Reading a three-helix minibinder against a HAD family hydrolase, swap by swap

The surface this binder covers is mostly helical, with a greasy middle and a rim rich in positive charge. It belongs to a HAD family hydrolase from Sulfolobales, and the sequence shown may be just one domain of that protein. Every structure here is a computed model, and every verdict on binding is likewise a prediction, not a laboratory measurement.

Target sequence: MKYAVWIDGVILKIDLTDILYNIYKGTPITDIPITTETFEDWKELLNIRDEIYLLSPYDEKTTKEIVNKLELNFPFISNNGKTKPSKAPYEELFRRTNWDPLNVITIGSSPLDLLSARFYDSRIKVVCIERFRDCSRYSPYLISKDMSSLINSLRRLRKI

Starting binder, 92 residues: SRLRREMERIREEVRRAKSIKDLELIFLEVLLLESRLADAKGEIDSDSPEERFFRYNRIINRIEKSPNPKEKIKRFLRRILRRLRRRYLDSS

Structure prediction before any mutation:
Amino acid sequence: MKYAVWIDGVILKIDLTDILYNIYKGTPITDIPITTETFEDWKELLNIRDEIYLLSPYDEKTTKEIVNKLELNFPFISNNGKTKPSKAPYEELFRRTNWDPLNVITIGSSPLDLLSARFYDSRIKVVCIERFRDCSRYSPYLISKDMSSLINSLRRLRKI
Amino acid sequence: SRLRREMERIREEVRRAKSIKDLELIFLEVLLLESRLADAKGEIDSDSPEERFFRYNRIINRIEKSPNPKEKIKRFLRRILRRLRRRYLDSS
Repeated sequence: MKYAVWIDGVILKIDLTDILYNIYKGTPITDIPITTETFEDWKELLNIRDEIYLLSPYDEKTTKEIVNKLELNFPFISNNGKTKPSKAPYEELFRRTNWDPLNVITIGSSPLDLLSARFYDSRIKVVCIERFRDCSRYSPYLISKDMSSLINSLRRLRKI
Repeated sequence: SRLRREMERIREEVRRAKSIKDLELIFLEVLLLESRLADAKGEIDSDSPEERFFRYNRIINRIEKSPNPKEKIKRFLRRILRRLRRRYLDSS
């Protein structure tokens, strides 16, 4: 399997749903809040031995600073003008990687993450971590309460 | 009935919603439901899911600039849900 992991709401302790939706609708918002505060369990993600690409709602400069501070050694897709719920992050991901959407699991915490993936290719499997909200209302491929349970579920499903 | 229960829950969310922000989150939930149901039926020749999202968003943005936007958005979401119920629940 191949993994596309949103940094916000999975690793970074921030919910950008409302702000990014309003930007997507055309509201002139100039500042996206930035944090480097992380969820305590985020490092459980490193138990995934398969390829990981990070997805970031932030521009390249900001994304590099965050990735460097967290010592993340993964490639990433940054915001080049459009981000979730637009399909643009997945268009760039697949252009760079030549991955097959059937072999991709994406990890997010927001309905925007699910929409972004579905707008590109509905065969992408979306895992929703309940960091901020009840994911059951969005019918993702997999729901997890935290990173540890997410990793355990992927092992049971033989995805990792 | 899993679909029937899901649609009833969403209808109740619309009824209980107190803000336009809440209604926008429910709209995203409804869009995800519609996309999933269309995929399950193998419906290919409709608008892409993102094109449908743009079309609905233009309607919501227009409503938000008009009088009584909260009730008008509720009415719009209820109309979408009724259409989905007829197409995917009542048509069997």

On the target, the greasy middle is built from Tyr21, Pro111, Leu114, Leu115 and Phe119. Around it sit the positive residues Lys25, Lys87, Arg118 and Arg137, with Asp18 as a negative spot and Tyr24 and Tyr138 adding aromatic, partly polar surface. The binder lays helix 2 across the middle, helix 3 along the side near Tyr24 and Phe119, and the edge of helix 1 near Arg137. Each variant below is compared with the working design, meaning the best one so far.

1. The first variant is p.Glu29Arg, in helix 2 of the binder. In the starting design, Glu29 lies against the target's Arg137 and Tyr138. The variant is predicted to weaken binding, so the working design keeps Glu29. The new Arg29 still rests on Arg137 and its side chain hydrogen-bonds to that residue's backbone, but contact with Tyr138 is gone. The likely problem is charge: a positive side chain now sits beside a positive target residue.

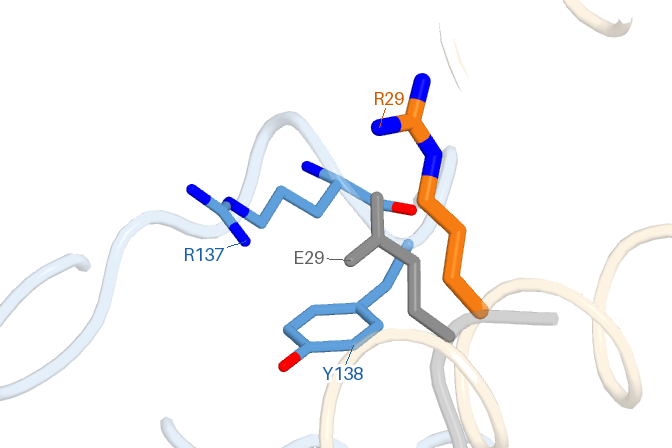
Close-up of p.Glu29Arg with the target's Arg137 and Tyr138; the old side chain is gray, the new one orange and the target's residues blue. In every panel, a dashed line is a polar contact in that particular model; some don't hold up in repeat predictions, and the text doesn't count them.

2. Next comes p.Glu50Asn, near the start of helix 3. Glu50 hydrogen-bonds to the target's Tyr24 and lies against Phe119. With the swap, the variant scores far below the working design in the prediction, and Glu50 stays. The model no longer settles on a reliable placement, so there are no new contacts to interpret. Asparagine is shorter and carries no charge, and either loss may matter.

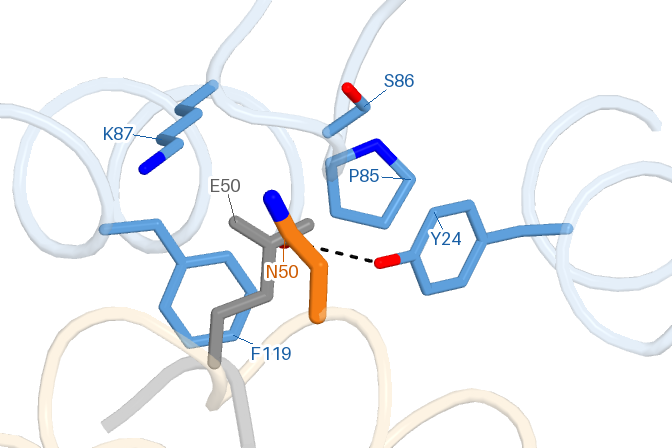
Close-up of p.Glu50Asn with Tyr24, Pro85, Ser86, Lys87 and Phe119 of the target.

3. The same position is then cut back with p.Glu50Ala, which removes the group that bonds to Tyr24 and most of the surface touching Phe119. This variant is predicted to destabilize the complex by a large margin, and it is dropped. Again the binder has no trustworthy position on the target. Alanine can offer neither the charge nor the side-chain hydrogen bond of glutamate, which is probably part of the reason.

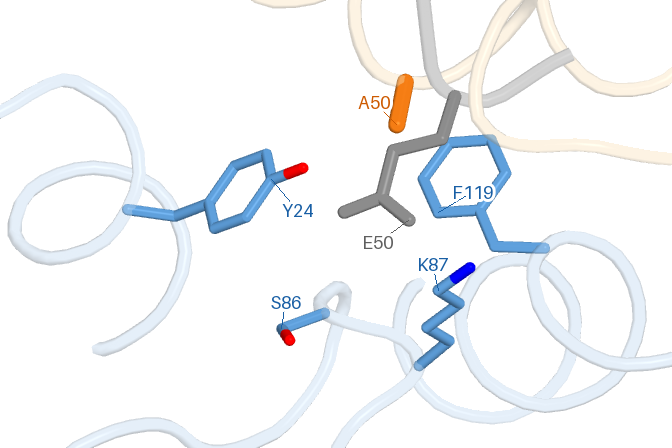
Close-up of p.Glu50Ala with Tyr24, Ser86, Lys87 and Phe119 of the target.

4. The variant p.Leu32Glu puts a charge in the middle of helix 2. Leu32 nestles among the target's Pro111, Leu114, Leu115 and Tyr138. The result is expected to be a weaker binder, and Leu32 is retained. Glu32 does gain a salt bridge with Arg118 and still touches Leu114 and Leu115, but it loses Pro111 and Tyr138. A charged group among greasy residues probably costs more than the new salt bridge returns.

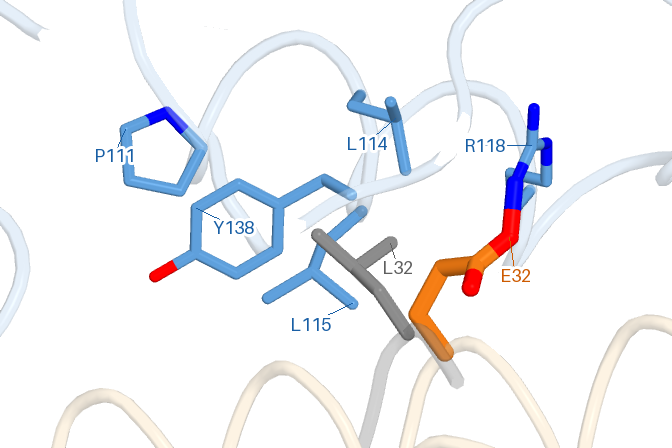
Close-up of p.Leu32Glu with Pro111, Leu114, Leu115, Arg118 and Tyr138 of the target.

5. One turn earlier in helix 2, the swap is p.Leu28Trp. Leu28 contacts the target's Tyr21, Pro111 and Leu115. The variant is predicted to strengthen binding, and it becomes the working design. Trp28 keeps all three neighbors and adds Thr17. The likely gain is size: a large aromatic side chain covers more of this mostly greasy surface.

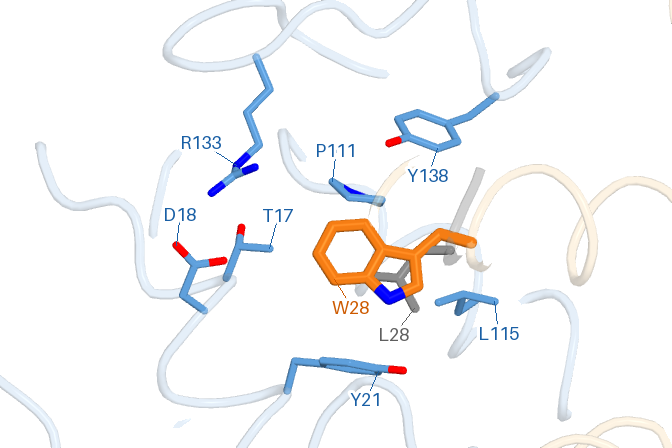
Close-up of p.Leu28Trp with Thr17, Asp18, Tyr21, Pro111, Leu115, Arg133 and Tyr138 of the target.

6. With Trp28 in place, p.Glu29Gln tests a side chain of nearly the same shape without the charge. In this working design, Glu29 forms a salt bridge with the target's Arg137 and also lies against Tyr138. The glutamine version is a poorer predicted binder, so Glu29 stays. Gln29 touches the same two residues and hydrogen-bonds to Arg137. What is missing is the full negative charge, which plausibly accounts for the drop.

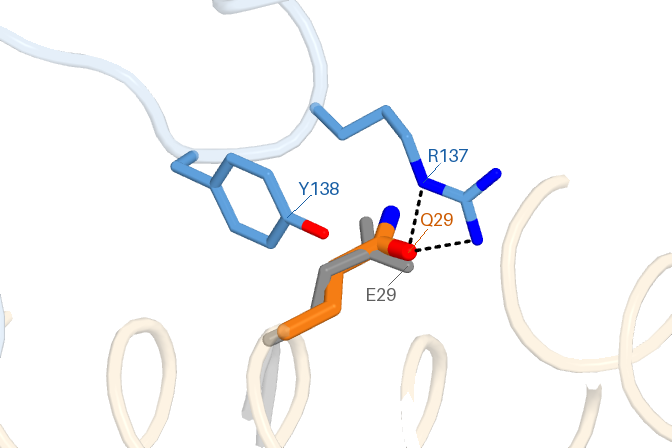
Close-up of p.Glu29Gln with Arg137 and Tyr138 of the target.

7. In helix 1, p.Glu13Asp shortens an acidic side chain that forms a salt bridge with the target's Arg137. The variant scores level with the working design in the prediction, and is not carried forward. Asp13 makes the same salt bridge. Keeping the negative charge seems to be enough here, even on a shorter side chain.

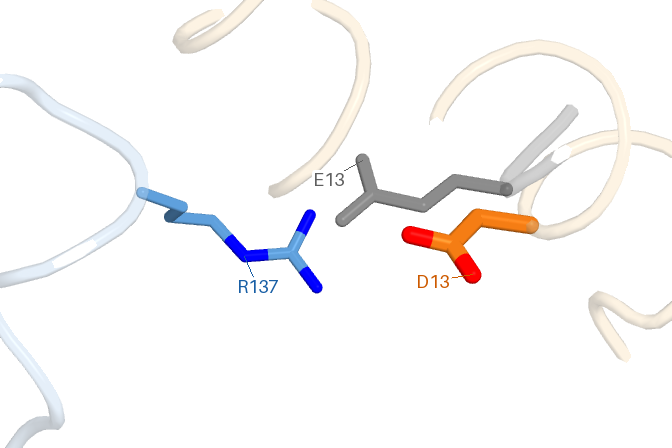
Close-up of p.Glu13Asp with Arg137 of the target.

8. The swap p.Asn61Gln lies further along helix 3, where Asn61 has no steady contact with the target. Predicted binding is essentially unchanged, and the working design stays as it is. Gln61 only grazes Lys25. A slightly longer neutral side chain at the margin appears to have little to act on.

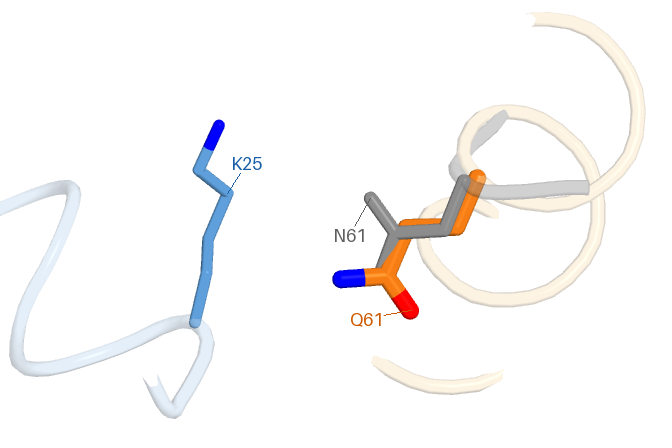
Close-up of p.Asn61Gln with Lys25 of the target.

9. The variant p.Ile26Leu exchanges two greasy side chains of equal size in helix 2. Ile26 makes only slight contact with the target's Arg137. Even so, the swap is predicted to weaken binding, and Ile26 is kept. Leu26 grazes Arg137 just as lightly, and Glu50 even picks up a hydrogen bond to Ser86. The contacts do not explain this result.

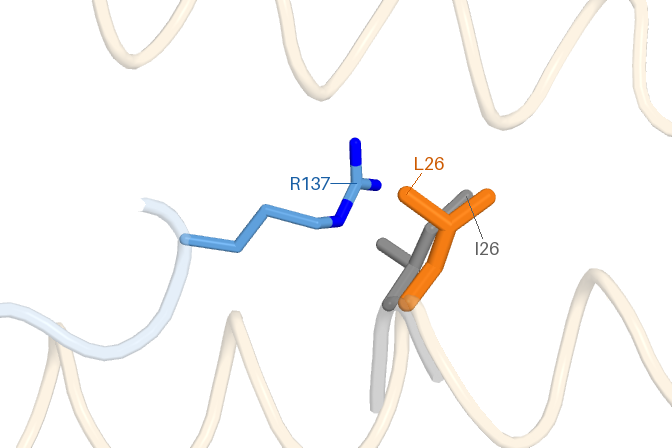
Close-up of p.Ile26Leu with Arg137 of the target.

10. Now p.Glu29Arg is tried beside Trp28. Here Glu29 has its salt bridge with the target's Arg137, as well as contact with Tyr138. The variant is expected to be a much weaker binder, and Glu29 remains. Arg29 touches both residues and its side chain hydrogen-bonds to the backbone of Arg137, but the two positive charges sit close together. Trading attraction for repulsion is the probable cause.

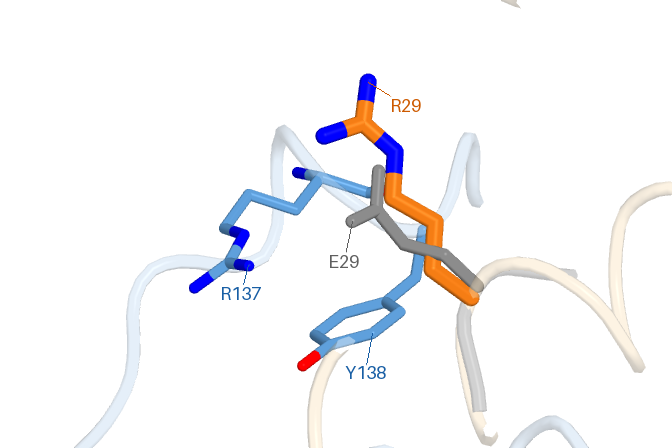
Close-up of p.Glu29Arg, made in the design carrying Trp28, with Arg137 and Tyr138 of the target.

11. Back at the start of helix 3, p.Glu50Leu offers a greasy side chain in place of an acidic one. Glu50 hydrogen-bonds to the target's Tyr24 and lies against both Tyr24 and Phe119. The leucine variant falls far below the working design in predicted binding and is discarded. No dependable arrangement of the complex emerges. Leucine could in principle suit Phe119, but it cannot replace the polar, charged end of glutamate.

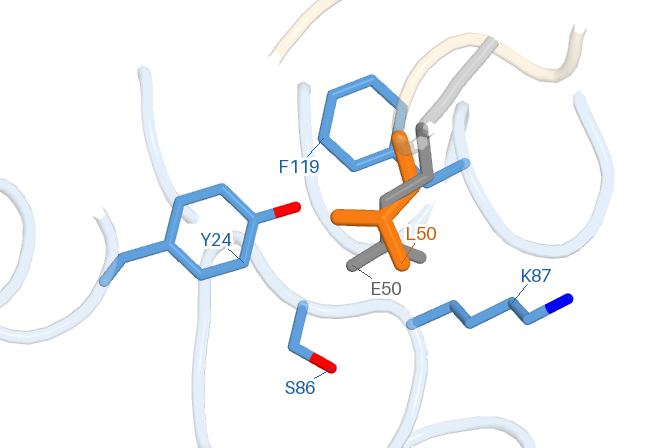
Close-up of p.Glu50Leu, with the variant laid onto the earlier design's pose, and Tyr24, Ser86, Lys87 and Phe119 of the target.

12. The variant p.Glu50Arg reverses the charge at the same place, where Glu50 has the contacts with Tyr24 and Phe119 just described. It is predicted to destabilize the complex severely, and Glu50 is kept. The model gives no reliable placement here either. Arginine is long and polar, so reach alone does not rescue the position; its positive charge near the target's Lys87 may be unwelcome.

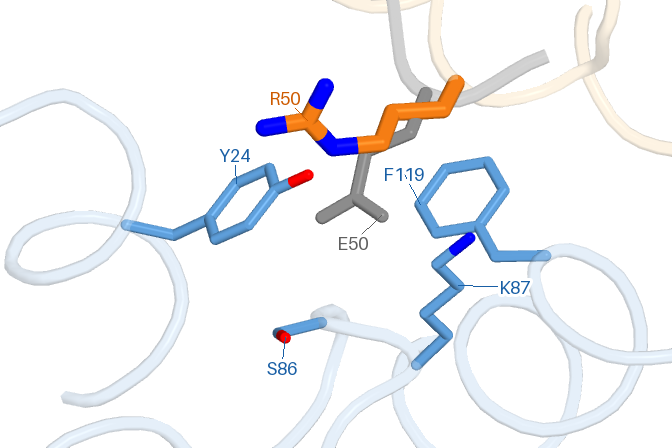
Close-up of p.Glu50Arg with Tyr24, Ser86, Lys87 and Phe119 of the target.

13. Next door, p.Pro49Met replaces a compact, rigid residue that rests on the target's Phe119. The swap makes a better predicted binder, and Met49 joins Trp28 in the working design. Met49 contacts the same Phe119. Its longer, flexible side chain may fit that aromatic ring more fully, though the contacts alone do not prove it.

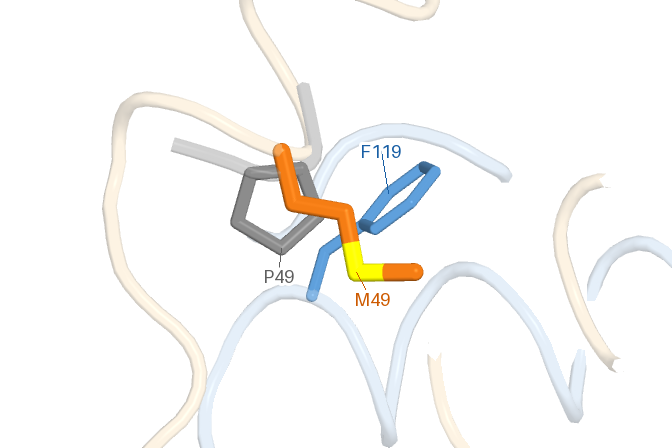
Close-up of p.Pro49Met with Phe119 of the target.

14. In helix 1, p.Arg9Asp turns a positive side chain negative. Arg9 only skims the target's Arg137. On charge alone the swap looks attractive, yet the variant scores below the working design in the prediction, and Arg9 stays. Asp9 makes no steady contact with the target, so the hoped-for attraction never forms. Elsewhere, Ser35 and Asp39 lose their polar contacts with Arg118, but why a change at position 9 should do this is unclear.

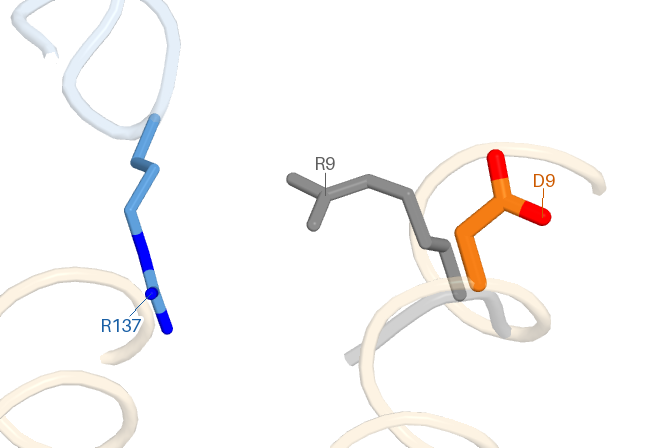
Close-up of p.Arg9Asp with Arg137 of the target.

15. The variant p.Arg36Phe sits toward the end of helix 2. Arg36 hydrogen-bonds to the target's Ser139 and lies against it. The swap is predicted to weaken binding and is not adopted. Phe36 touches Ser139 and Arg118, but its side chain cannot hydrogen-bond as arginine's does. Losing that polar link at a polar edge is the likely cost.

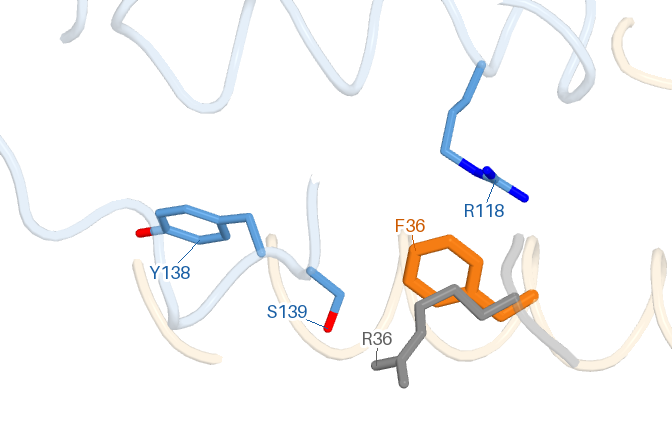
Close-up of p.Arg36Phe with Arg118, Tyr138 and Ser139 of the target.

16. The swap p.Leu31Ile is another exchange of equal-sized greasy residues in helix 2. Leu31 has only a marginal contact with the target's Leu115. The isoleucine variant is predicted to stabilize the complex and becomes the working design, alongside Trp28 and Met49. Ile31 now sits firmly against Leu115 and Phe119. The different branching of its side chain probably suits these greasy neighbors better.

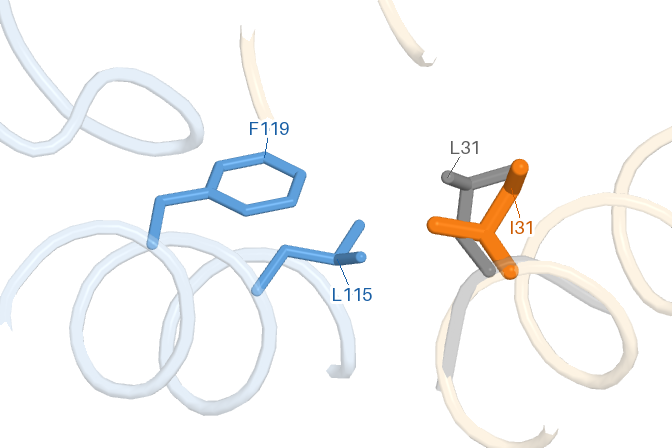
Close-up of p.Leu31Ile with Leu115 and Phe119 of the target.

17. At the beginning of helix 2, p.Lys21His changes a residue that forms a salt bridge with the target's Asp18. Predicted binding holds steady, and Lys21 is left in place. His21 merely brushes Asp18. Histidine is shorter and often uncharged, so this salt bridge seems to add little to the prediction.

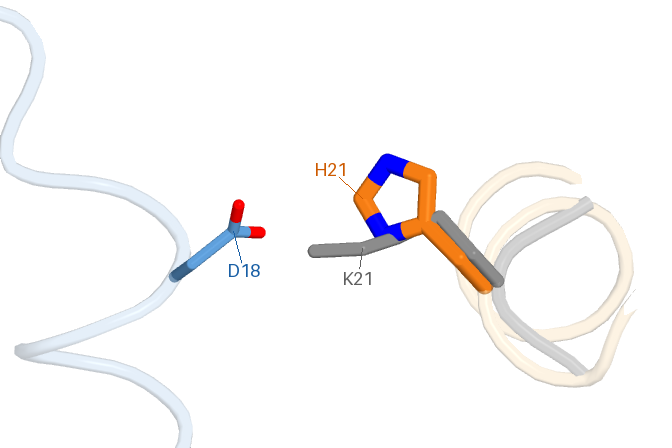
Close-up of p.Lys21His with Asp18 of the target.

18. Finally, p.Asn61Gln is tested in the updated background, where the side chain of Asn61 hydrogen-bonds to the backbone of the target's Lys25. The variant is predicted to bind about as well as the working design, and is not carried forward. Gln61 keeps that hydrogen bond and also rests on Lys25. Both side chains end in the same amide group, which may be why they are interchangeable.

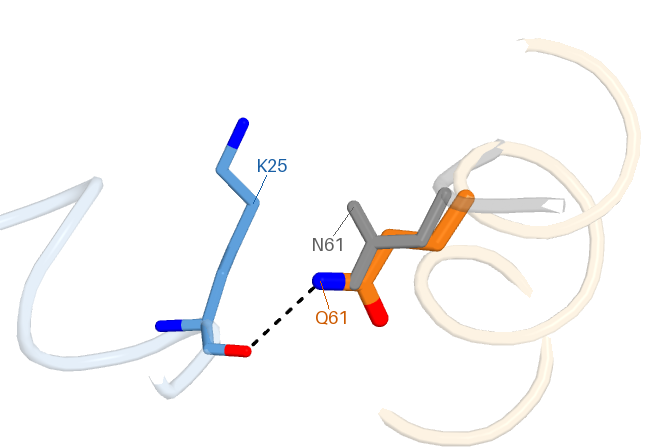
Close-up of p.Asn61Gln, made in the design carrying Trp28, Met49 and Ile31, with Lys25 of the target.

The best design overall therefore carries p.Leu28Trp/p.Leu31Ile/p.Pro49Met, and it is predicted to be a far stronger binder than the starting design.

Final binder: SRLRREMERIREEVRRAKSIKDLELIFWEVILLESRLADAKGEIDSDSMEERFFRYNRIINRIEKSPNPKEKIKRFLRRILRRLRRRYLDSS

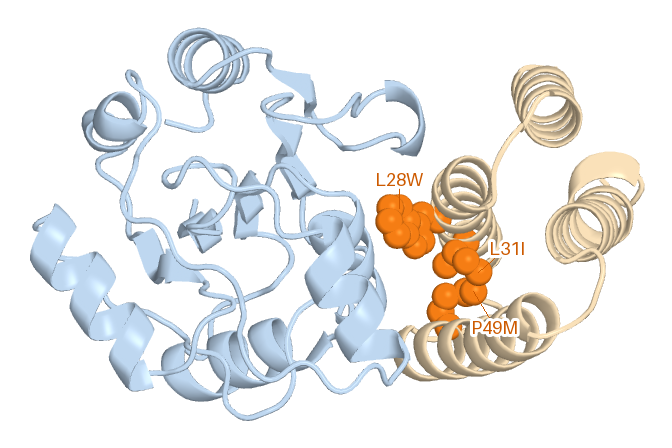
The whole final complex, with the target pale blue, the binder pale orange, and the side chains that differ from the start, Trp28, Ile31 and Met49, as orange spheres.

What does this target want from a binder? The predictions favor a greasy strip along helix 2, facing the target's Tyr21, Pro111, Leu115 and Phe119. Position 28 favors a large aromatic, tryptophan over leucine. Position 31 favors isoleucine over leucine, and position 32 favors leucine over glutamate, even though glutamate finds a salt bridge. At position 49, methionine is preferred to proline against Phe119.

The positive rim calls for negative charge in particular places. Position 29 favors glutamate beside Arg137: glutamine is predicted to be weaker, and arginine is weaker in both backgrounds tried. Position 13 accepts glutamate or aspartate. Position 50 is the most sensitive one tested, since asparagine, alanine, leucine and arginine all bring a large predicted loss. In the final model, Glu50 hydrogen-bonds to Ser86 and to the backbone of Lys87 and lies against Phe119. Aspartate is untested there, so how much length matters beside charge remains open.

Negative charge is not a cure-all, however, as p.Arg9Asp shows. At position 36, the predictions favor arginine over phenylalanine next to Ser139. Positions 21 and 61 tolerate the swaps tried, which makes them poor places to look for large gains. Position 26 favors isoleucine over leucine for reasons the contacts do not reveal. Phe53 and Asn57 also touch the target in the final model, but neither has been varied, so their importance is only suggested.

For the next round, the predictions favor keeping Glu50 and Glu29, filling the greasy middle with well-shaped side chains, and avoiding charge in that middle or positive charge at position 29.